# Nanobody variants against a retrotransposon Copia-like domain

The target is a retrotransposon Copia-like N-terminal domain-containing protein from Mesangiospermae, possibly a single domain of it.

Target sequence: MAMSGAKFEVVKFNGEGNFGLWQTRVKDLLAQQGILKALQSTKPASMEDEDWEELQQRATGTIRLCLADDIMYHVMDLTSPREIWSKLESQFMS

Starting nanobody, numbered sequentially along the chain: QVQLQESGGGLVQAGGSLRLSCTTSGLYSELSIFSWFRQAPGEEREFVGAISRRTGRTDYADSVKGRFTISRDNAKNTFYLQMNSLKTEDTAVYYCAAELSERGNPGKFNTYWGQGTQVTVSS

Co-folded model of the target and the binder:
């Protein structure tokens, strides 16, 4: 997908290549979107529940967009970015 | 342990239909994602599609969208691949697979595979 005015994109992870590098690039993308905190295991105490839930949804969407279909299906039921992240790590990180 | 067995493969003419079944033994209610893959001779195994046991949400490879449908029957511990409008390029060995999440650790899972069933689409 071409982003209006944007010149960067993360190559979708297809199960091959360097998972750690892909992770780094996705974390950079989440940081640029201001939503890297979504990967924490618990909501920050200073954040309202509604804001945390929105952050969770935005990060989940971003991570899924960075996955090829034959990887995304592993996480299609998960709505927590932390759970998605952990599942991918357990399968693809040595 | 989880065991998977495909059935329903065979020879079919192009344009025809075929339904594959994957019967599970053991831990059906603990399985999370059911999937189908296929492999033609000399090629790598290719994702066909998947369905969530819990929600029924599906995902398909672009090459089969609109022609193939995955479903499951939780009462029979079985999931299915309905293949319509078959083409000769759909000829392959089809494998079913299921994921079992590790208890107490939702980020870990094991994938179990069936033995494969041949589908041959003749012109």
């Amino acid at each position: 997908m071409a982003m209006s005015g944007a010149k960067f994109e993360v190559v979708k992870f297809n199960g091959e290549g360097n998972f750690g590098l892909w992770q780094t690039r996705v974390k950079d993308l989440l940081a640029q979107q201001g939503i890297l905190k979504a990967l924490q295991s618990t909501k920050p105490a200073s954040m309202e529940d509604e804001d945390w839930e929105e952050l969770q949804q935005r990060a989940t969407g971003t991570i899924r967009l960075c996955l090829a279909d034959d990887i995304m299906y592993h996480v299609m039921d998960l709505t927590s970015p932390r759970e998605i992240w952990s599942k991918l790590e357990s399968q693809f990180m040595s | 342990q989880v065991q998977l067995q495909e059935s329903g493969g065979g020879l079919v003419q192009a344009g025809g239909s075929l339904r594959l079944s994957c019967t599970t033994s053991g831990l059906y209610s603990e399985l999370s994602i059911f999937s189908w893959f296929r492999q033609a001779p000399g090629e790598e195994r290719e994702f066909v599609g998947a369905i969530s046991r819990r929600t029924g949400r599906t995902d398909y490879a672009d090459s089969v969208k609109g022609r193939f449908t995955i479903s499951r029957d939780n009462a029979k511990n079985t999931f299915y691949l309905q293949m319509n409008s078959l083409k000769t390029e759909d000829t392959a060995v089809y494998y079913c697979a299921a994921e079992l999440s590790e208890r107490g650790n939702p980020g870990k899972f094991n994938t179990y595979w069936g033995q494969g069933t041949q589908v041959t689409v003749s012109s």

All structures and effects below are computed, not measured, and come from comparing predicted interfaces.

## 1. Glu99Phe

Glu99Phe, in the binder's CDR3, is predicted to be harmful. Neither the starting nanobody nor this variant is placed on the target with confidence, so there are no reliable contacts to explain the effect of trading an acid for an aromatic ring. The starting design remains the parent sequence.

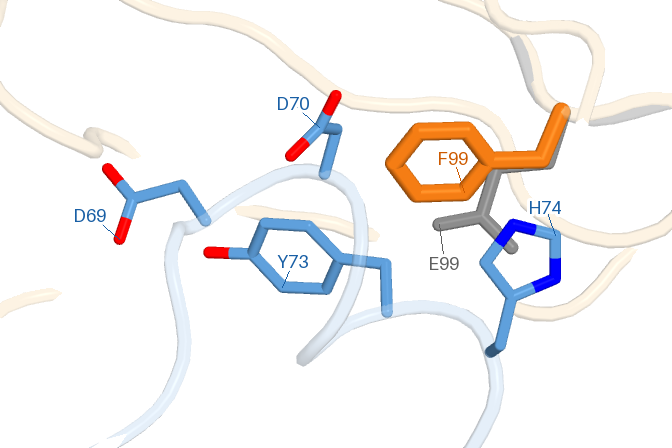
Glu99Phe near target Asp69, Asp70, Tyr73 and His74, with the old binder laid onto the new pose, the old side chain gray, the new one orange and target residues blue. These views use one predicted model apiece and draw its polar contacts as dashes; the text goes by what most predictions agree on, which may be fewer bonds.

## 2. Glu102Ser

Glu102Ser, also in CDR3, is predicted to be advantageous. The model now settles on a binding position, in which Ser102 only grazes the target's Lys87. So faint a contact hardly explains the gain, and the benefit may lie in removing the glutamate's negative charge. This variant becomes the parent sequence.

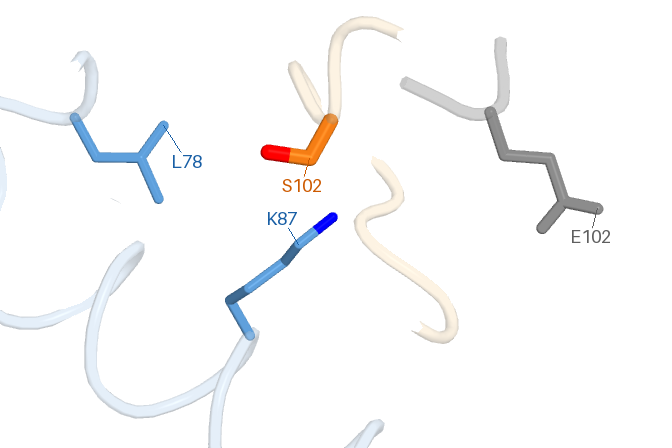
Glu102Ser with target Leu78 and Lys87, the old binder laid onto the new pose.

## 3. Ser35Ile

In CDR1, Ser35Ile is predicted to be tolerated, with no clear gain. Serine and isoleucine both rest against the target's Tyr73. The binder's Ala50 loses its contact with that ring, while its Ser102 gains a hydrogen bond to target Lys87, so the changes may offset each other. Ser35 stays.

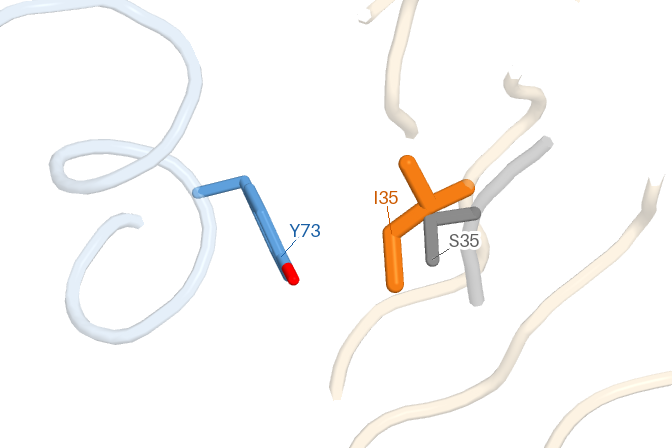
Ser35Ile beside target Tyr73.

## 4. Ser32Ala

The CDR1 replacement Ser32Ala is predicted to be harmless. Either side chain only brushes the target's Asp77, which suggests the hydroxyl contributes little in this parent sequence. The binder's Asp62 comes near the like-charged target Asp69 without an evident net cost. The replacement is not kept.

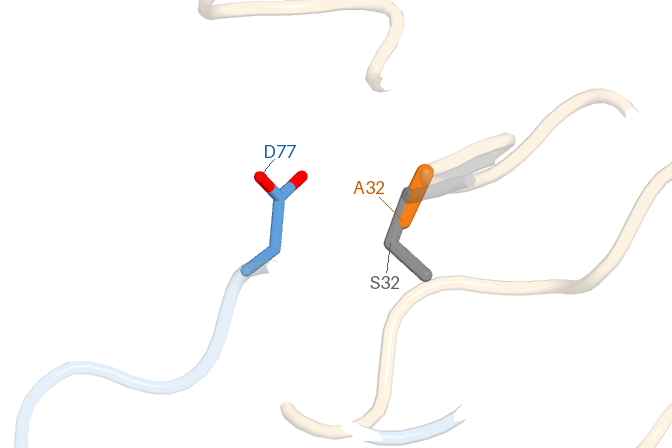
Ser32Ala beside target Asp77.

## 5. Ile51His

Ile51His, in CDR2, is predicted to be helpful. Both residues make only marginal contact with the target's Met76, and the differences show up in their neighbors. The binder's Ser52 now lies against Met76, while its Thr55 hydrogen-bonds to the Met76 backbone and leans on target Asp77.

Ser52 gives up a hydrogen bond to Asp77, and the binder's Glu99 loses a salt bridge to target Lys87. The histidine probably acts indirectly, seating CDR2 better on this target loop. It joins Ser102 in the parent sequence.

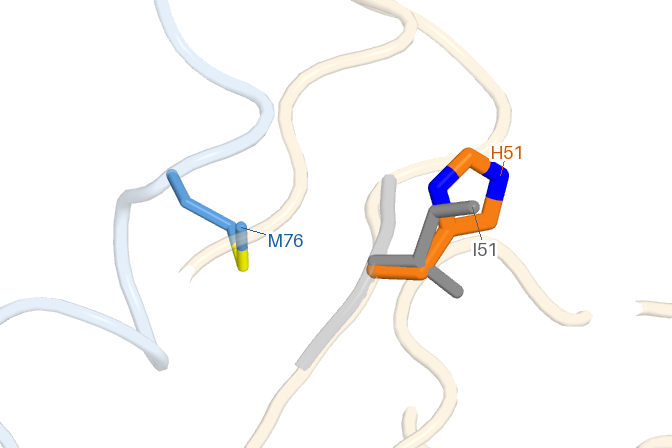
Ile51His near target Met76.

## 6. Ser35Met

Ser35Met in CDR1 is predicted to be severely damaging. Serine sits against the target's Tyr73, but methionine hardly reaches the ring. The binder's Ile33 also loses Tyr73, its Phe47 leaves target Asp69, and its Ser52 leaves target Asp77.

New contacts, including salt bridges from binder Arg54 to target Glu83 and binder Glu99 to target Lys87, do not compensate. Isoleucine was tolerated in an earlier parent sequence, so methionine's length may be the trouble. Ser35 is retained.

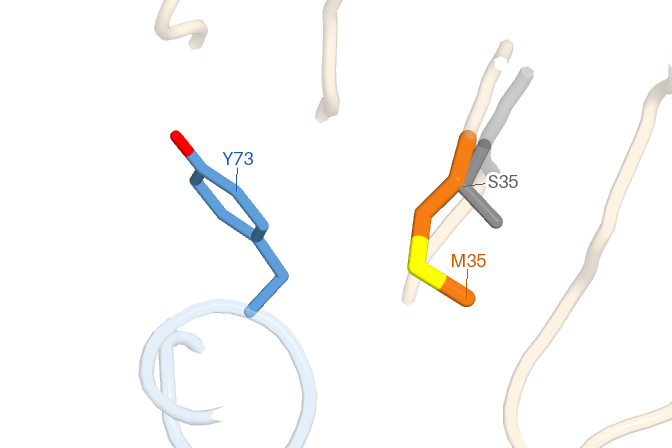
Ser35Met next to target Tyr73.

## 7. Pro106Ala

Pro106Ala, in CDR3, is predicted to be tolerated. The proline has only a glancing contact with the target's Lys87, whereas the alanine makes a backbone hydrogen bond to target Ser90. With no net change, the rigid proline ring seems dispensable, but the parent sequence keeps it.

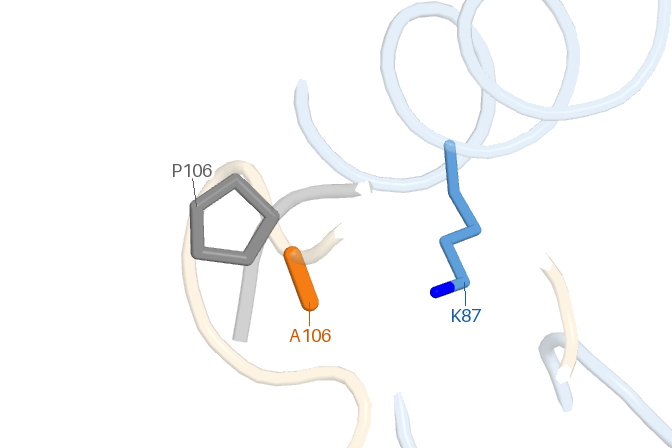
Pro106Ala near target Lys87.

## 8. Ser52Asp

For Ser52Asp in CDR2, the predicted effect is very harmful. Ser52 nestles against the target's Met76 and Asp77, and with aspartate the model no longer finds a dependable binding position. A carboxylate between a hydrophobic side chain and another acid would plausibly suffer both burial and repulsion. The variant is dropped.

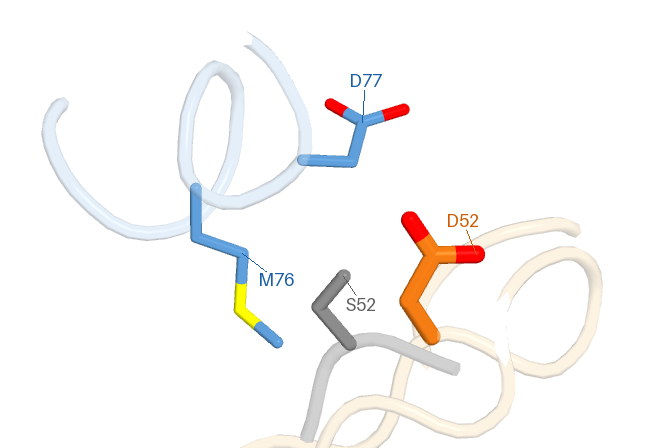
Ser52Asp with target Met76 and Asp77.

## 9. Ser102Gln

Back in CDR3, Ser102Gln is predicted to be harmless. In the current parent sequence, Ser102 hydrogen-bonds through its backbone to the target's Asp77 and lies against target Leu78 and Lys87. Glutamine preserves all this, adding a hydrogen bond to Lys87 and closer contact with Asp77, which the binder's Arg54 now touches too.

The additions bring no clear gain, so Ser102 stays. Glutamine is about the size of the original glutamate, which points to charge as that residue's likely drawback.

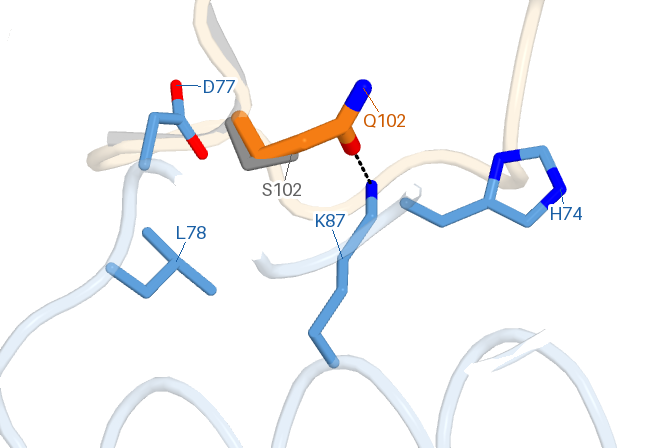
Ser102Gln among target His74, Asp77, Leu78 and Lys87.

## 10. Phe109Leu

Phe109Leu, in CDR3, is predicted to be highly damaging. The phenylalanine fits against the target's His74, Lys87, Gln91 and Phe92, all on helices, and its backbone hydrogen-bonds to Gln91. With leucine, the complex cannot be modelled confidently. Being hydrophobic is apparently not enough at a site that may need a broad, flat ring. The parent sequence is unchanged.

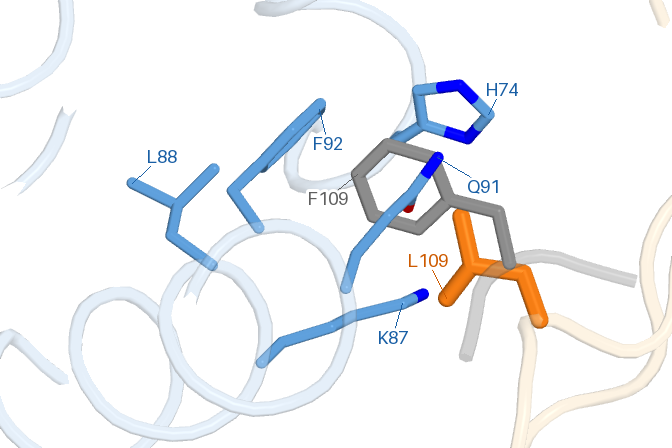
Phe109Leu with target His74, Lys87, Leu88, Gln91 and Phe92.

## 11. Ser102Phe

Ser102Phe in CDR3 is predicted to be harmful. The ring still touches the target's Leu78 and Lys87, but the backbone hydrogen bond to target Asp77 disappears. So do the hydrogen bonds from binder Thr55 to target Met76 and binder Gly107 to Lys87. The binder's Glu99 loses its packing against target His74 and pairs with Lys87.

Since glutamine fits here, the ring's rigid bulk may be what disturbs these contacts. Serine is kept.

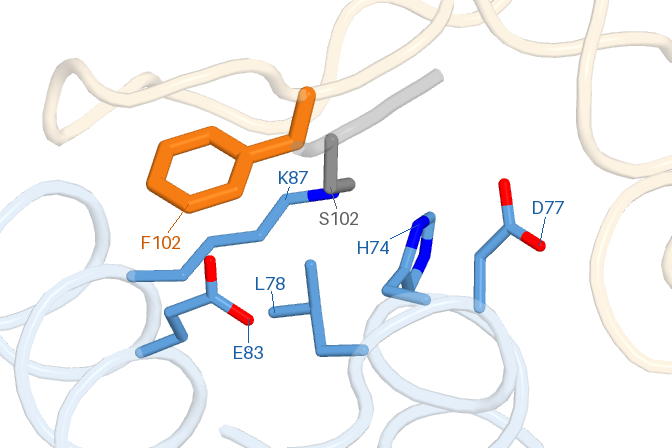
Ser102Phe among target His74, Asp77, Leu78, Glu83 and Lys87.

## 12. Ser52Phe

The CDR2 replacement Ser52Phe is predicted to be damaging. Like serine, phenylalanine contacts the target's Met76 and Asp77, but the nanobody shifts. Its Ile33 loses both of those residues, and its Phe47 loses target Asp69.

New contacts from binder Asp59, Glu99 and Gly107, to target Met76, Lys87 and Gln91 respectively, do not make up the loss. Taken with the aspartate result, this suggests a snug site suited to a small, neutral residue. Ser52 remains.

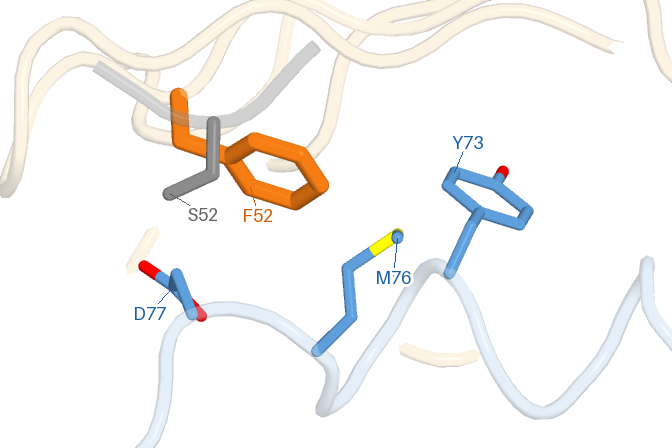
Ser52Phe with target Tyr73, Met76 and Asp77.

## 13. Ala50Tyr

Ala50Tyr, also in CDR2, is predicted to be extremely harmful. The alanine's methyl group is tucked against the target's Tyr73 and Met76, while the tyrosine variant has no trustworthy placement. There is probably no room for a ring here, and the variant is set aside.

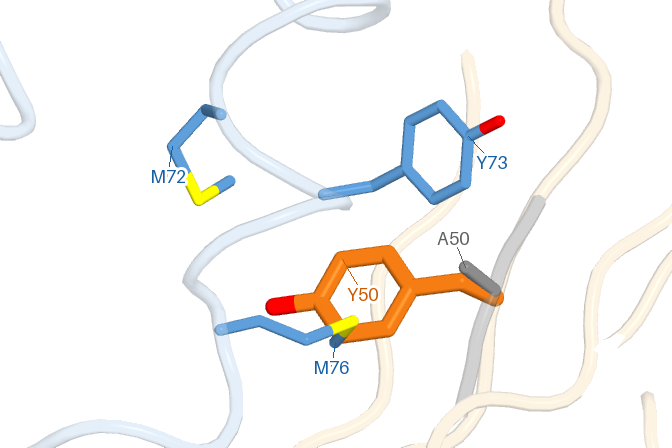
Ala50Tyr near target Met72, Tyr73 and Met76, with the variant laid onto the parent's pose.

## 14. Ala50Ser

At the same position, Ala50Ser is predicted to be tolerated. Serine keeps alanine's contacts with the target's Tyr73 and Met76, although the binder's Ile33 slips off Tyr73. Size thus seems to matter more here than a little added polarity. With nothing gained, Ala50 stays.

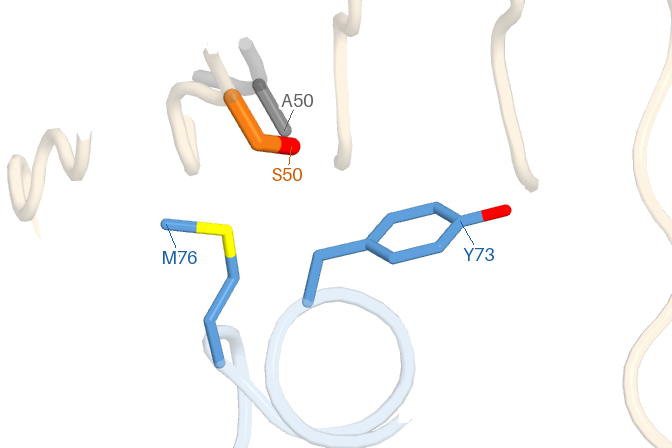
Ala50Ser beside target Tyr73 and Met76.

## 15. Ser101Leu

In CDR3, Ser101Leu is predicted to be damaging. Both residues merely skim the target's Asp77, so the direct contact explains little. Farther along the loop, binder Gly107 loses its backbone hydrogen bond to target Lys87, and binder Lys108 loses its bond to the backbone of target Gln91.

Leucine may be reshaping CDR3, and new Lys87 contacts from the binder's Glu99 and Pro106 do not offset the cost. The replacement is discarded.

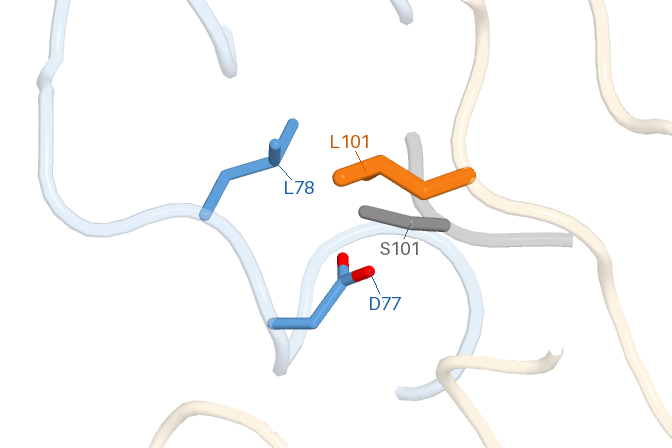
Ser101Leu near target Asp77 and Leu78.

## 16. Phe109Asn

Phe109Asn in CDR3 is predicted to be very damaging. The ring that rested against the target's His74, Lys87, Gln91 and Phe92 is gone, and the model cannot place the variant reliably. A short polar amide presumably covers too little of this surface. The parent sequence stands.

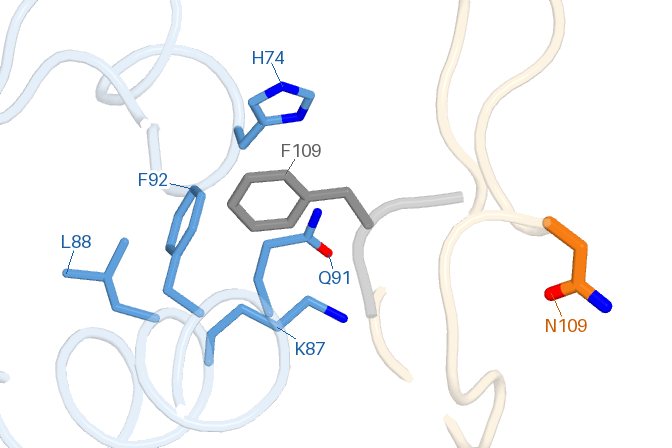
Phe109Asn with target His74, Lys87, Leu88, Gln91 and Phe92, the variant laid onto the parent's pose.

## 17. Phe109Trp

Phe109Trp, at the same CDR3 site, is predicted to be advantageous. Tryptophan retains the phenylalanine's contacts, including the backbone hydrogen bond to the target's Gln91. It also reaches target Leu88 and hydrogen-bonds to target His74. The indole probably suits the site by offering both a wider aromatic face and an NH donor.

Elsewhere, binder Glu99 gains a hydrogen bond to target Tyr73 and binder Arg54 settles against target Asp77, while binder Lys108 loses a bond to the backbone of target Ser90. Trp109 enters the parent sequence.

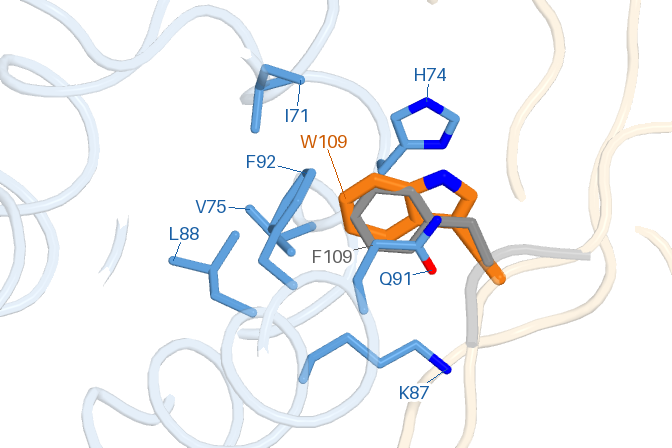
Phe109Trp among target Ile71, His74, Val75, Lys87, Leu88, Gln91 and Phe92.

## 18. Leu100Arg

The CDR3 replacement Leu100Arg is predicted to be harmless. Leucine only just reaches the target's Asp77, and arginine makes no lasting contact, so its positive charge finds no steady partner there. The binder's Pro106 loses a backbone hydrogen bond to target Ser90 at no clear cost. Leu100 is retained.

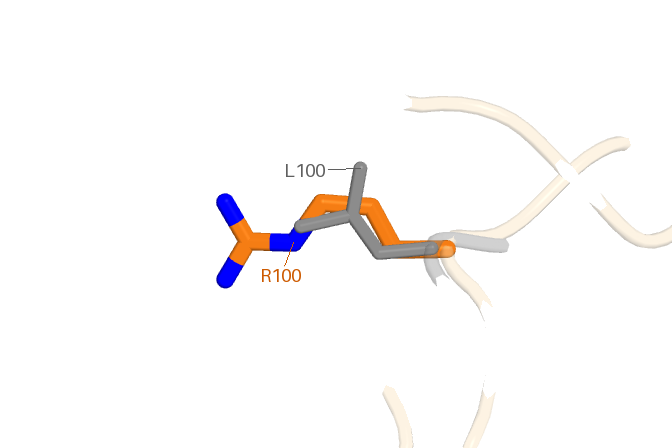
Leu100Arg, with no target residue close enough to be drawn.

## 19. Trp109Ser

Trp109Ser in CDR3 is predicted to be severely harmful. Tryptophan spans the target's His74, Lys87, Leu88, Gln91 and Phe92, and with serine no credible binding position remains. As with leucine and asparagine, the likely cause is the missing aromatic surface. Trp109 stays.

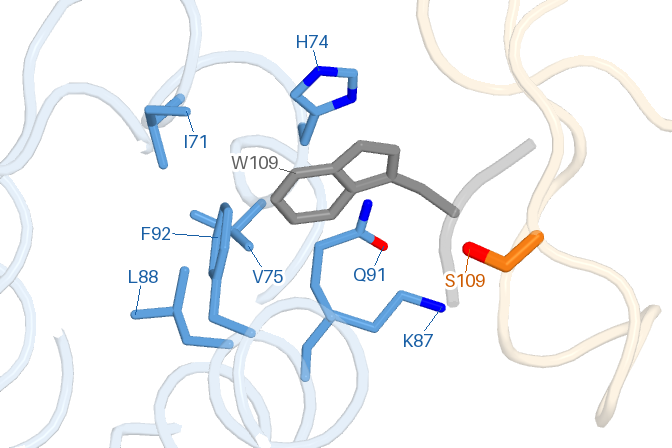
Trp109Ser with target Ile71, His74, Val75, Lys87, Leu88, Gln91 and Phe92, the variant laid onto the parent's pose.

## What the predictions favor

The best design is variant 17, which carries Ile51His + Glu102Ser + Phe109Trp. Its predicted interface is far better than the starting design's, though it is modelled with only moderate confidence.

Final sequence: QVQLQESGGGLVQAGGSLRLSCTTSGLYSELSIFSWFRQAPGEEREFVGAHSRRTGRTDYADSVKGRFTISRDNAKNTFYLQMNSLKTEDTAVYYCAAELSSRGNPGKWNTYWGQGTQVTVSS

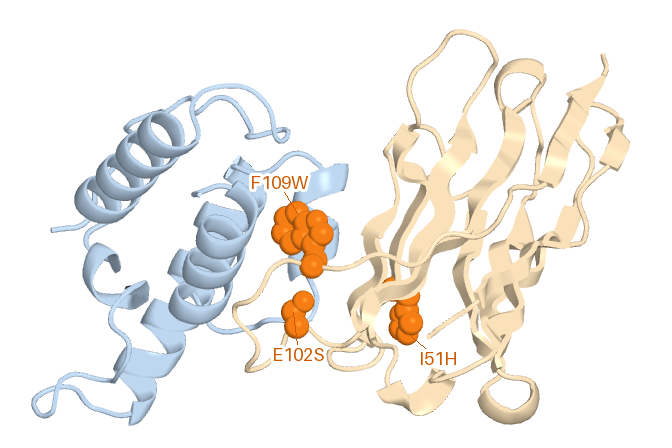
The final complex, with the target pale blue, the binder pale orange and the side chains that differ from the start as orange spheres.

The predictions favor a large aromatic residue at binder position 109, with tryptophan the best tried, against the target's His74, Lys87, Leu88, Gln91 and Phe92. Backbone hydrogen bonds from binder residues 105 to 107 hold target Lys87 and Ser90 alongside it.

The other main patch is the target's Tyr73 and its loop from Met76 to Leu78. Binder Ile33, Phe37 and Phe47 surround Tyr73, and Glu99 hydrogen-bonds to it and to target His74. Around this patch, the models prefer alanine or serine at binder position 50, serine at 52 and 101, serine or isoleucine at 35, and a neutral polar residue at 102. Histidine at 51 appears to help through its neighbors.

The choices to avoid are acids at binder positions 52 and 102, rings at 50, 52 and 102, methionine at 35, leucine at 101 and smaller non-aromatic residues at 109. An extra salt bridge is not a sign of progress in itself, since the one between binder Glu99 and target Lys87 repeatedly appears in variants predicted to be worse.